Substitutions in a nanobody modelled against the phage PhiH1 repressor

The target is the phage PhiH1 repressor protein from Halobacteria, possibly a single domain of it: MVPADPSILEFLHSARDPYGDPAILSPSTVSKNVPFGADHVGTRLREDLQDNGLVEQTERGYYRLTPMGDRLMSGEIRPDELSDG

The starting nanobody, numbered sequentially rather than by an antibody scheme, is: QVQLQQSGGGLVQAGGSLRLSCAASGRTFSLFYMGWFRQAPGKEREFVGGINLVSGRITYADSVRGRFTISRDDAKATVYLQMNSLKPEDTAVYYCATIGLKSRGSPNGLYFIWGQGTQVTVSS

Here is the predicted structure of the unmutated complex.
Amino acid sequence: MVPADPSILEFLHSARDPYGDPAILSPSTVSKNVPFGADHVGTRLREDLQDNGLVEQTERGYYRLTPMGDRLMSGEIRPDELSDG
Amino acid sequence: QVQLQQSGGGLVQAGGSLRLSCAASGRTFSLFYMGWFRQAPGKEREFVGGINLVSGRITYADSVRGRFTISRDDAKATVYLQMNSLKPEDTAVYYCATIGLKSRGSPNGLYFIWGQGTQVTVSS
Repeated sequence: MVPADPSILEFLHSARDPYGDPAILSPSTVSKNVPFGADHVGTRLREDLQDNGLVEQTERGYYRLTPMGDRLMSGEIRPDELSDG
Repeated sequence: QVQLQQSGGGLVQAGGSLRLSCAASGRTFSLFYMGWFRQAPGKEREFVGGINLVSGRITYADSVRGRFTISRDDAKATVYLQMNSLKPEDTAVYYCATIGLKSRGSPNGLYFIWGQGTQVTVSS
């Protein structure tokens, strides 16, 4: 977890398509809405946030929250959705 | 590394109130989630309520909505669970939990970091 991650996740959570689903966004768009540069945002999305199952790449250069990421940022998560550390 | 220290709990009569605390400590951290869970004897651990520490959004399980309230004190890195109108069915060990992210290569990647648990017993 680095300082950029909570901001990226919250922005992705706040951005909705017309059907209420998490919007599909580029690192460039996300970086205009959080206090971090596009390269840093892109690295976080591509690596730890995706590897941890919080975001998914929908096509080259585009990301959205997964269902698990969306529930996490809504404050609701089941005890069996994550491992015990 | 983050550690969670719980306090509060105990024995209370039905209709009473208790306040649980969950204080985070360790290296500099940016907590983004805190959840409350409970486990009654012979049952699986269940979600009680959670807070998005970035947005302030709070979600409650239906069984406690309107009776339990989550709040926070960011200066103390502490989250609270205020439990009002307690019922015997609220008797359980209560746990707070936050979420850690593992470096690449970990299964699932996300994991809970649990507090030590505190007993809440509601007598009829």

All structures here are predicted, and every statement about binding is computed from their interfaces rather than measured.

Trial 1 changes serine 30 to threonine in CDR1, asparagine 52 to serine in CDR2 and leucine 101 to phenylalanine in CDR3. Predicted affinity is much higher, and this becomes the baseline. Phe101 keeps leucine's contacts with target Met1 and Asn52 and adds Leu49 and Leu54, greasy neighbours that suit a ring. Ser52 gives up hydrogen bonds to target Glu10 and the Met73 backbone, but binder Ser55 now bonds to that backbone. Thr30, like serine, only grazes target Met1. No substitution can be credited alone.

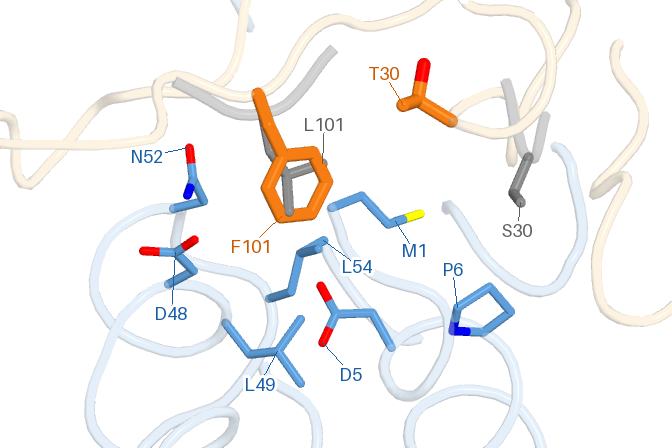
Leucine 101 to phenylalanine and serine 30 to threonine, with old side chains gray, new ones orange and target residues, including Met1, Leu49 and Leu54, blue. In every panel, a dashed line is a polar contact in that particular model; the discussion ignores those that don't recur across predictions.

Trial 2 takes arginine 57 to asparagine in CDR2, with phenylalanine 101 to glutamine and tyrosine 111 to serine in CDR3. It comes out far behind in the prediction. Asn57 no longer reaches target His13, Gln101 retains only target Asn52, and Ser111 loses tyrosine's contact with target Gly85. Thinning the interface at all these places together may explain the drop.

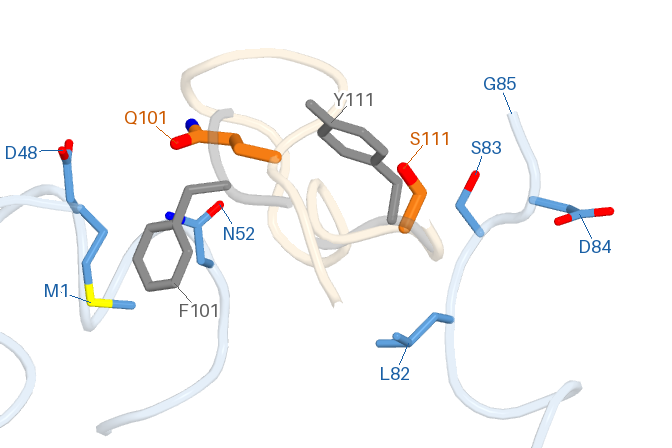
Phenylalanine 101 to glutamine and tyrosine 111 to serine, near target Met1, Asn52 and Gly85.

In trial 3, serine 52 to tryptophan, threonine 59 to valine in CDR2 and phenylalanine 112 to glycine in CDR3 are expected to reduce affinity. Valine lacks the hydroxyl that bonded to the target's Ser74 backbone, and glycine vacates target Ile77, Pro79 and Leu82. Trp52 reaches target Gly75 while binder Tyr33 loses its hold there, suggesting that the bulky indole displaces its neighbour.

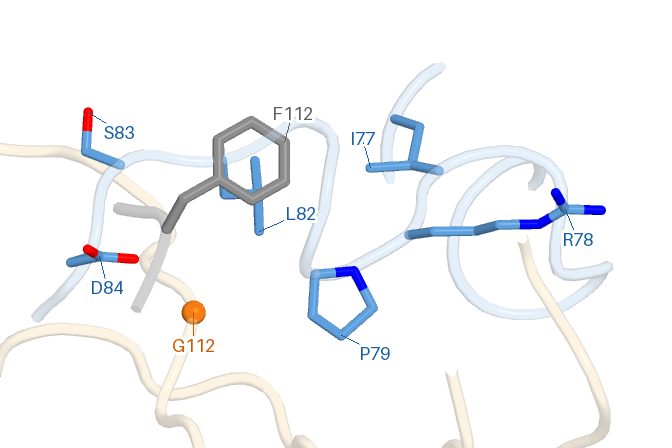
Phenylalanine 112 to glycine, beside target Ile77, Pro79 and Leu82.

Trial 4 pairs serine 55 to tyrosine in CDR2 with proline 107 to phenylalanine in CDR3, and predicted affinity is lower. Tyr55 rests against target Glu10 but forfeits serine's hydrogen bond to the Met73 backbone, possibly a poor trade. Position 107 has no stable contact either way, although removing a proline could loosen the loop.

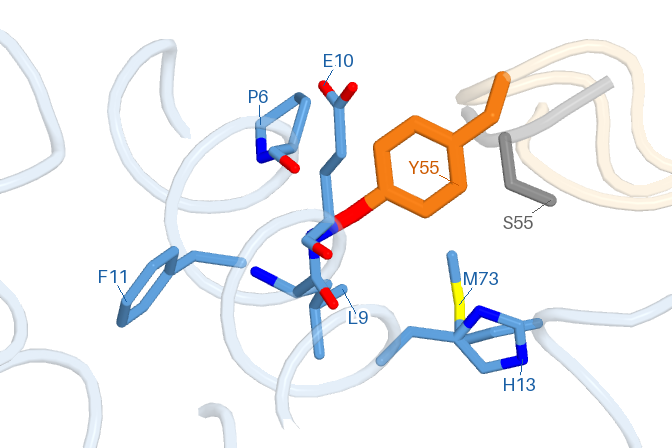
Serine 55 to tyrosine, near target Glu10, His13 and Met73.

Trial 5 combines phenylalanine 32 to proline in CDR1 with phenylalanine 101 to tyrosine and glycine 109 to tryptophan in CDR3. The set is expected to reduce affinity sharply. Pro32 leaves target Met1, whereas Tyr101 keeps only that contact. Trp109 gains a hydrogen bond to target Asn52, but the backbone of binder Lys102 loses one. Adding a proline and removing a glycine both restrict the backbone, so the loops may be strained.

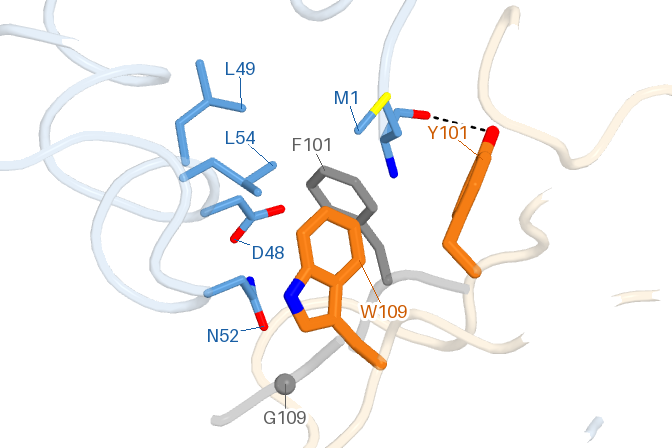
Phenylalanine 101 to tyrosine and glycine 109 to tryptophan, around target Met1, Asn52 and Leu54.

With tyrosine 33 to leucine in CDR1 and serine 52 to arginine, trial 6 comes out behind in the prediction. Leu33 keeps target Leu72 but loses Gly75 and Ile77. Arg52 forms hydrogen bonds to target His13 and the Met73 backbone, yet binder Val54, Ser55 and Arg57 each lose a contact with one of those residues. The long side chain seems to take over its neighbours' partners.

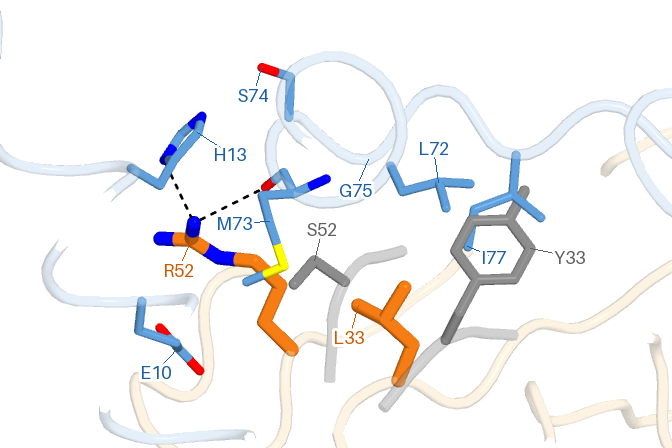
Tyrosine 33 to leucine and serine 52 to arginine, with target His13, Leu72, Met73 and Gly75.

Trial 7 repeats tyrosine 33 to leucine, now with serine 103 to alanine and phenylalanine 112 to leucine in CDR3. Predicted affinity is about unchanged, and the baseline stays. This time Leu33 holds target Leu72, Gly75 and Ile77, which points toward Arg52 as the difficulty in trial 6. Leu112 still covers target Ile77, Pro79 and Leu82, so an aliphatic side chain can apparently serve there. Ala103 gives up only a marginal contact with target Asp48.

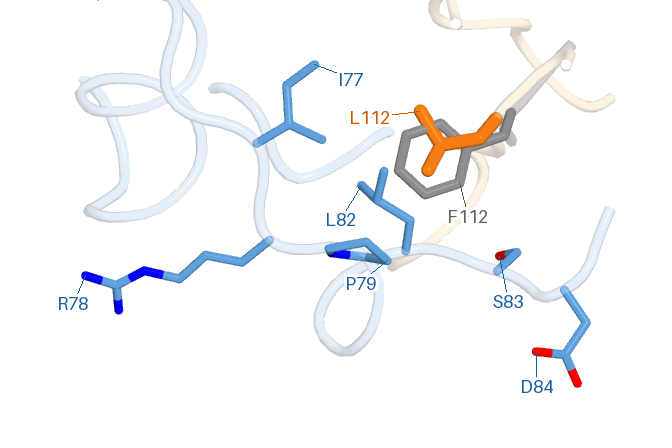
Phenylalanine 112 to leucine, against target Ile77, Pro79 and Leu82.

In trial 8, phenylalanine 32 to leucine, tyrosine 33 to phenylalanine and isoleucine 58 to threonine in CDR2 are expected to enhance affinity, and all are carried forward. Leu32 extends from target Met1 to the helical Pro6 and Leu9, perhaps fitting this nonpolar patch better than a flat ring. Phe33 drops the hydrogen bond to the target's Gly75 backbone but keeps tyrosine's packing and adds Glu76. Thr58 remains peripheral, near target Ser74.

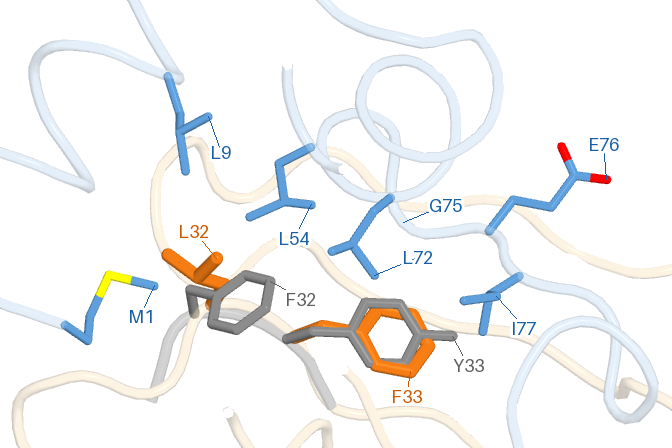
Tyrosine 33 to phenylalanine and phenylalanine 32 to leucine, with target Met1, Leu9, Leu72 and Ile77.

Trial 9 introduces serine 52 to glutamate, threonine 59 to glutamine and phenylalanine 112 to leucine. Predicted affinity is much lower. The variant cannot be placed reliably on the target, so its contacts are unknown. Because Leu112 was tolerated in trial 7, suspicion falls on CDR2, where Glu52 would bring negative charge near target Glu10 and Gln59 might miss threonine's bond to the target's Ser74 backbone.

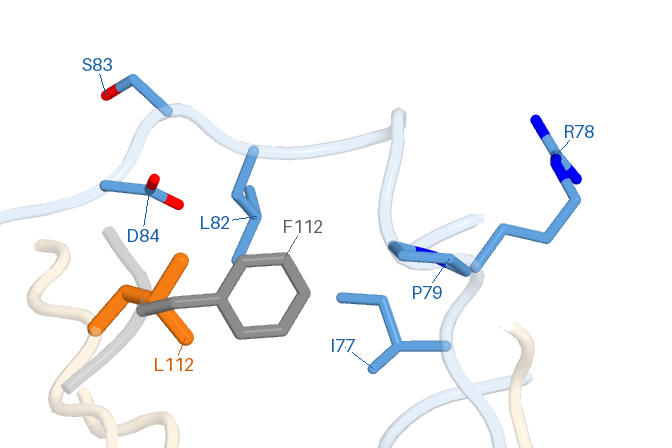
Phenylalanine 112 to leucine, laid onto the baseline's pose beside target Ile77, Pro79 and Leu82.

Trial 10, arginine 57 to methionine with phenylalanine 101 to tyrosine, comes out level in the prediction and is not adopted. Met57 lies against target His13 and Ser74 as arginine does, suggesting that length matters more than charge there. Tyr101 keeps target Met1 but loses Asn52 and Leu54, with no evident net cost.

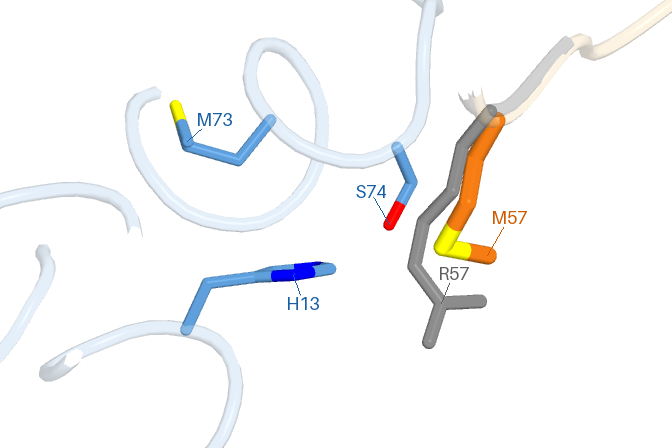
Arginine 57 to methionine, next to target His13, Met73 and Ser74.

Trial 11 joins serine 55 to tyrosine with isoleucine 99 to aspartate and serine 106 to valine in CDR3, and comes out far behind in the prediction. No dependable binding arrangement emerges. In the baseline, Ile99 touches target Leu82, where a buried carboxylate would plausibly be costly, while Ser106 only skims target Asp51. Tyr55 also featured in the setback of trial 4, so the cause may be shared.

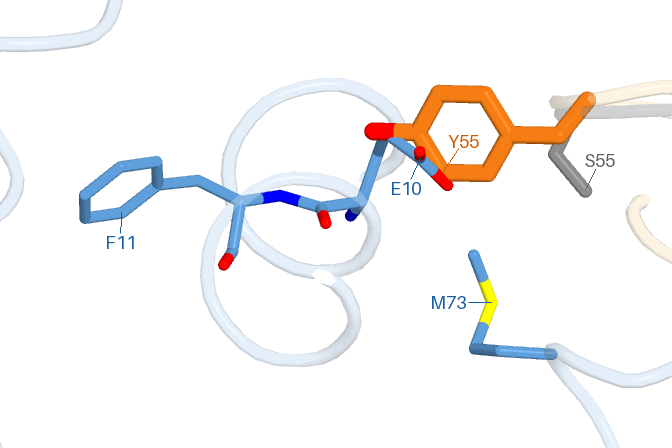
Serine 55 to tyrosine, superimposed on the baseline's pose near target Glu10, Phe11 and Met73.

For trial 12, the substitutions are serine 55 to aspartate, asparagine 108 to isoleucine in CDR3 and phenylalanine 112 to tyrosine. They are expected to reduce affinity greatly. Tyr112 keeps the ring's contacts and adds a hydrogen bond to the target's Arg78 backbone, while positions 55 and 108 hardly engage the target before or after. The contacts do not explain the loss, though repulsion between Asp55 and target Glu10 is possible.

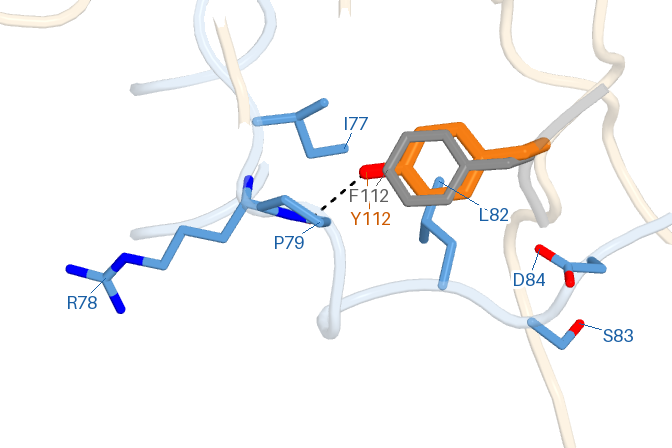
Phenylalanine 112 to tyrosine, with target Ile77, Arg78, Pro79 and Leu82.

Trial 13 makes threonine 30 to asparagine and lysine 102 to arginine in CDR3. It comes out ahead in the prediction and becomes the baseline. Asn30 touches target Pro6 as well as Met1, and the backbone of binder Leu110 gains a hydrogen bond to target Asn52. Arg102 only brushes target Asn52, Ser83 and Asp84, though its charge suits this acidic surface. Either substitution could be responsible.

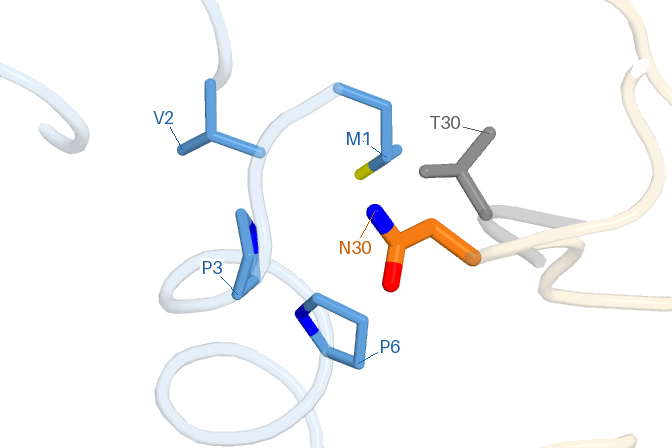
Threonine 30 to asparagine, beside target Met1, Val2, Pro3 and Pro6.

In trial 14, with arginine 57 to serine, phenylalanine 101 to leucine and tyrosine 111 to glutamate, predicted affinity is lower. Ser57 loses target His13 and the salt bridge that arginine makes to Glu10 in this baseline. Leu101 trades target Asp48 and Leu54 for Leu49. Glu111 leaves target Gly85 and adds negative charge near the acidic chain end. As in trial 2, positions 57 and 111 change together, so their effects cannot be separated.

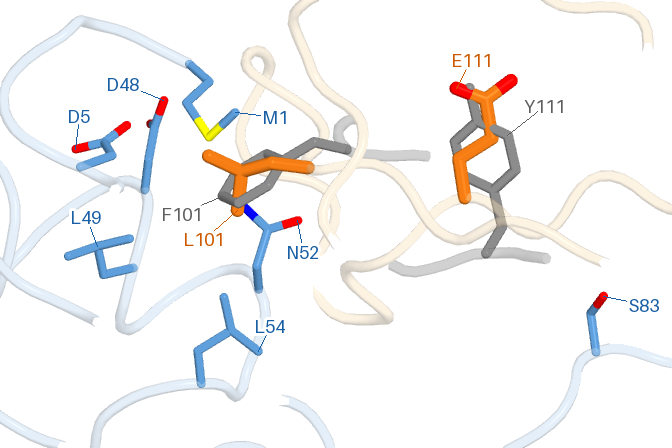
Phenylalanine 101 to leucine and tyrosine 111 to glutamate, with target Met1, Leu49, Asn52 and Ser83.

Trial 15 changes phenylalanine 101 to threonine and arginine 104 to asparagine in CDR3. Predicted affinity holds about steady, and the baseline is kept. Thr101 abandons target Asp48, Asn52 and Leu54 and scarcely reaches Met1, while Asn104 loses a faint contact with target Asp48. The ring at 101 thus appears dispensable here, which cautions against crediting it for trial 1.

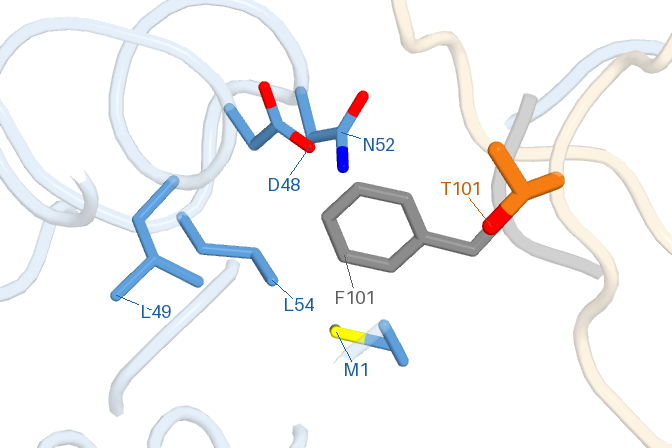
Phenylalanine 101 to threonine, near target Met1, Asp48, Asn52 and Leu54.

Trial 16 applies asparagine 30 to isoleucine, serine 52 to proline and phenylalanine 101 to tyrosine, and comes out far behind in the prediction. Ile30 adds target Val2 and Pro3, Pro52 adds target Ser74 and Gly75, and Tyr101 stays well engaged. However, binder Phe33 and Phe47 lose target Glu76, and Arg57 loses target Ser74. Since Tyr101 was tolerated in trial 10, distortion of CDR2 by proline is a plausible cause, though Ile30 is not excluded.

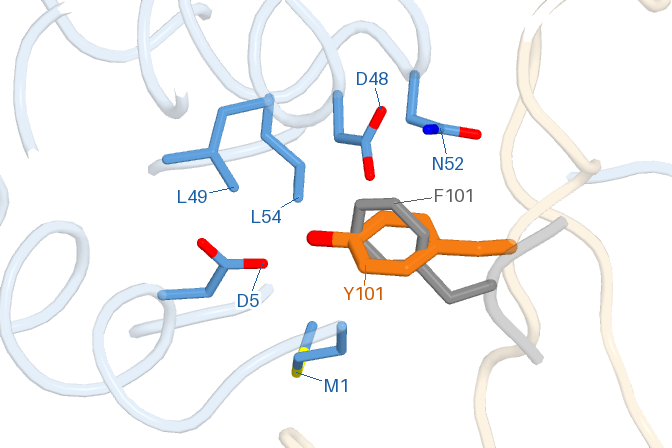
Phenylalanine 101 to tyrosine, among target Met1, Leu49, Asn52 and Leu54.

In trial 17, serine 55 to leucine, leucine 110 to valine in CDR3 and phenylalanine 112 to tryptophan are expected to reduce affinity substantially. Leu55 gains target Glu10, His13 and Met73, and Trp112 adds a hydrogen bond to the target's Pro79 backbone. Val110 adds target Met68 but loses its backbone bond to Asn52. These mostly richer contacts do not account for the result; crowding at 55 or 112 is one possibility.

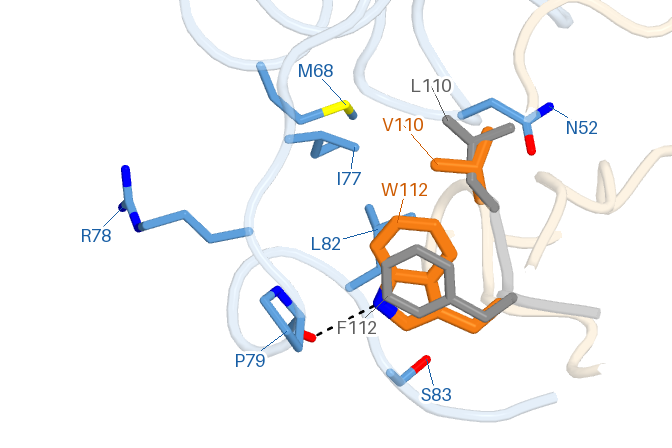
Phenylalanine 112 to tryptophan and leucine 110 to valine, with target Asn52, Met68, Pro79 and Leu82.

Trial 18 tests phenylalanine 101 to leucine, leucine 110 to proline and phenylalanine 112 to threonine. It comes out even in the prediction and is not retained. Leu101 keeps target Met1 and Asn52, while Pro110 trades target Leu54, Leu82 and the backbone bond to Asn52 for Met68. Thr112 leaves target Ile77 and Pro79 but hydrogen-bonds to Ser83, and framework Phe37 of the binder picks up target Ile77 and Leu82, perhaps compensating.

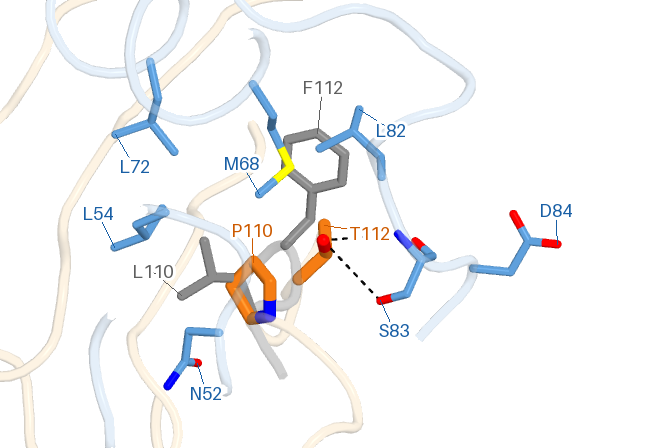
Phenylalanine 112 to threonine and leucine 110 to proline, near target Asn52, Met68, Leu82 and Ser83.

The best design is that of trial 13, which also inherits substitutions from trials 1 and 8. Its interface is modelled with confidence, and its predicted affinity is much higher than at the start. Its sequence is: QVQLQQSGGGLVQAGGSLRLSCAASGRTFNLLFMGWFRQAPGKEREFVGGISLVSGRTTYADSVRGRFTISRDDAKATVYLQMNSLKPEDTAVYYCATIGFRSRGSPNGLYFIWGQGTQVTVSS

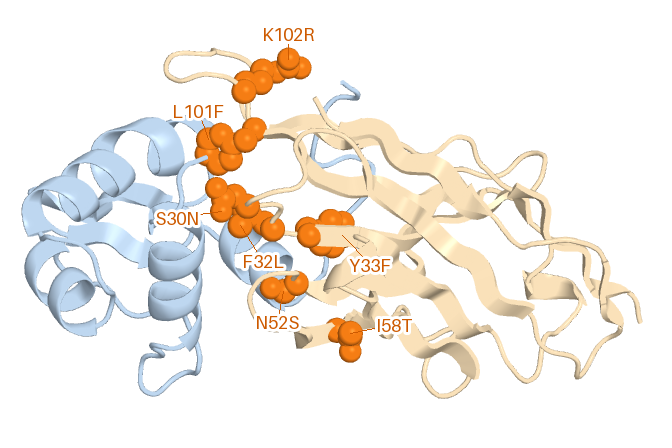
The whole final complex, with the target pale blue, the binder pale orange and side chains that differ from the start as orange spheres.

Against this target, the predictions favor nonpolar side chains in CDR1: Leu32 over target Met1, Pro6 and Leu9, with Asn30 alongside, and Phe33 over target Leu72 to Ile77. In CDR2 they favor small serines at 52 and 55 near target Met73, Val54 against target Pro6 and Glu10, a long side chain at 57 reaching target His13, and Thr59 bonding to the target's Ser74 backbone. In CDR3, Ile99, Leu110 and Phe112 gather around target Leu82, with Tyr111 and Arg102 near the acidic chain end and framework Phe37, Phe47 and Trp114 in support. Position 101 tolerates varied side chains, and 112 can accept leucine or threonine.

The predictions disfavor designs that replace Ser52, Ser55 or Thr59, shorten residue 57 while replacing Tyr111, enlarge residue 112 or add acidic side chains. Because every trial combines substitutions, these preferences remain inferences, and extra contacts alone do not signal higher predicted affinity.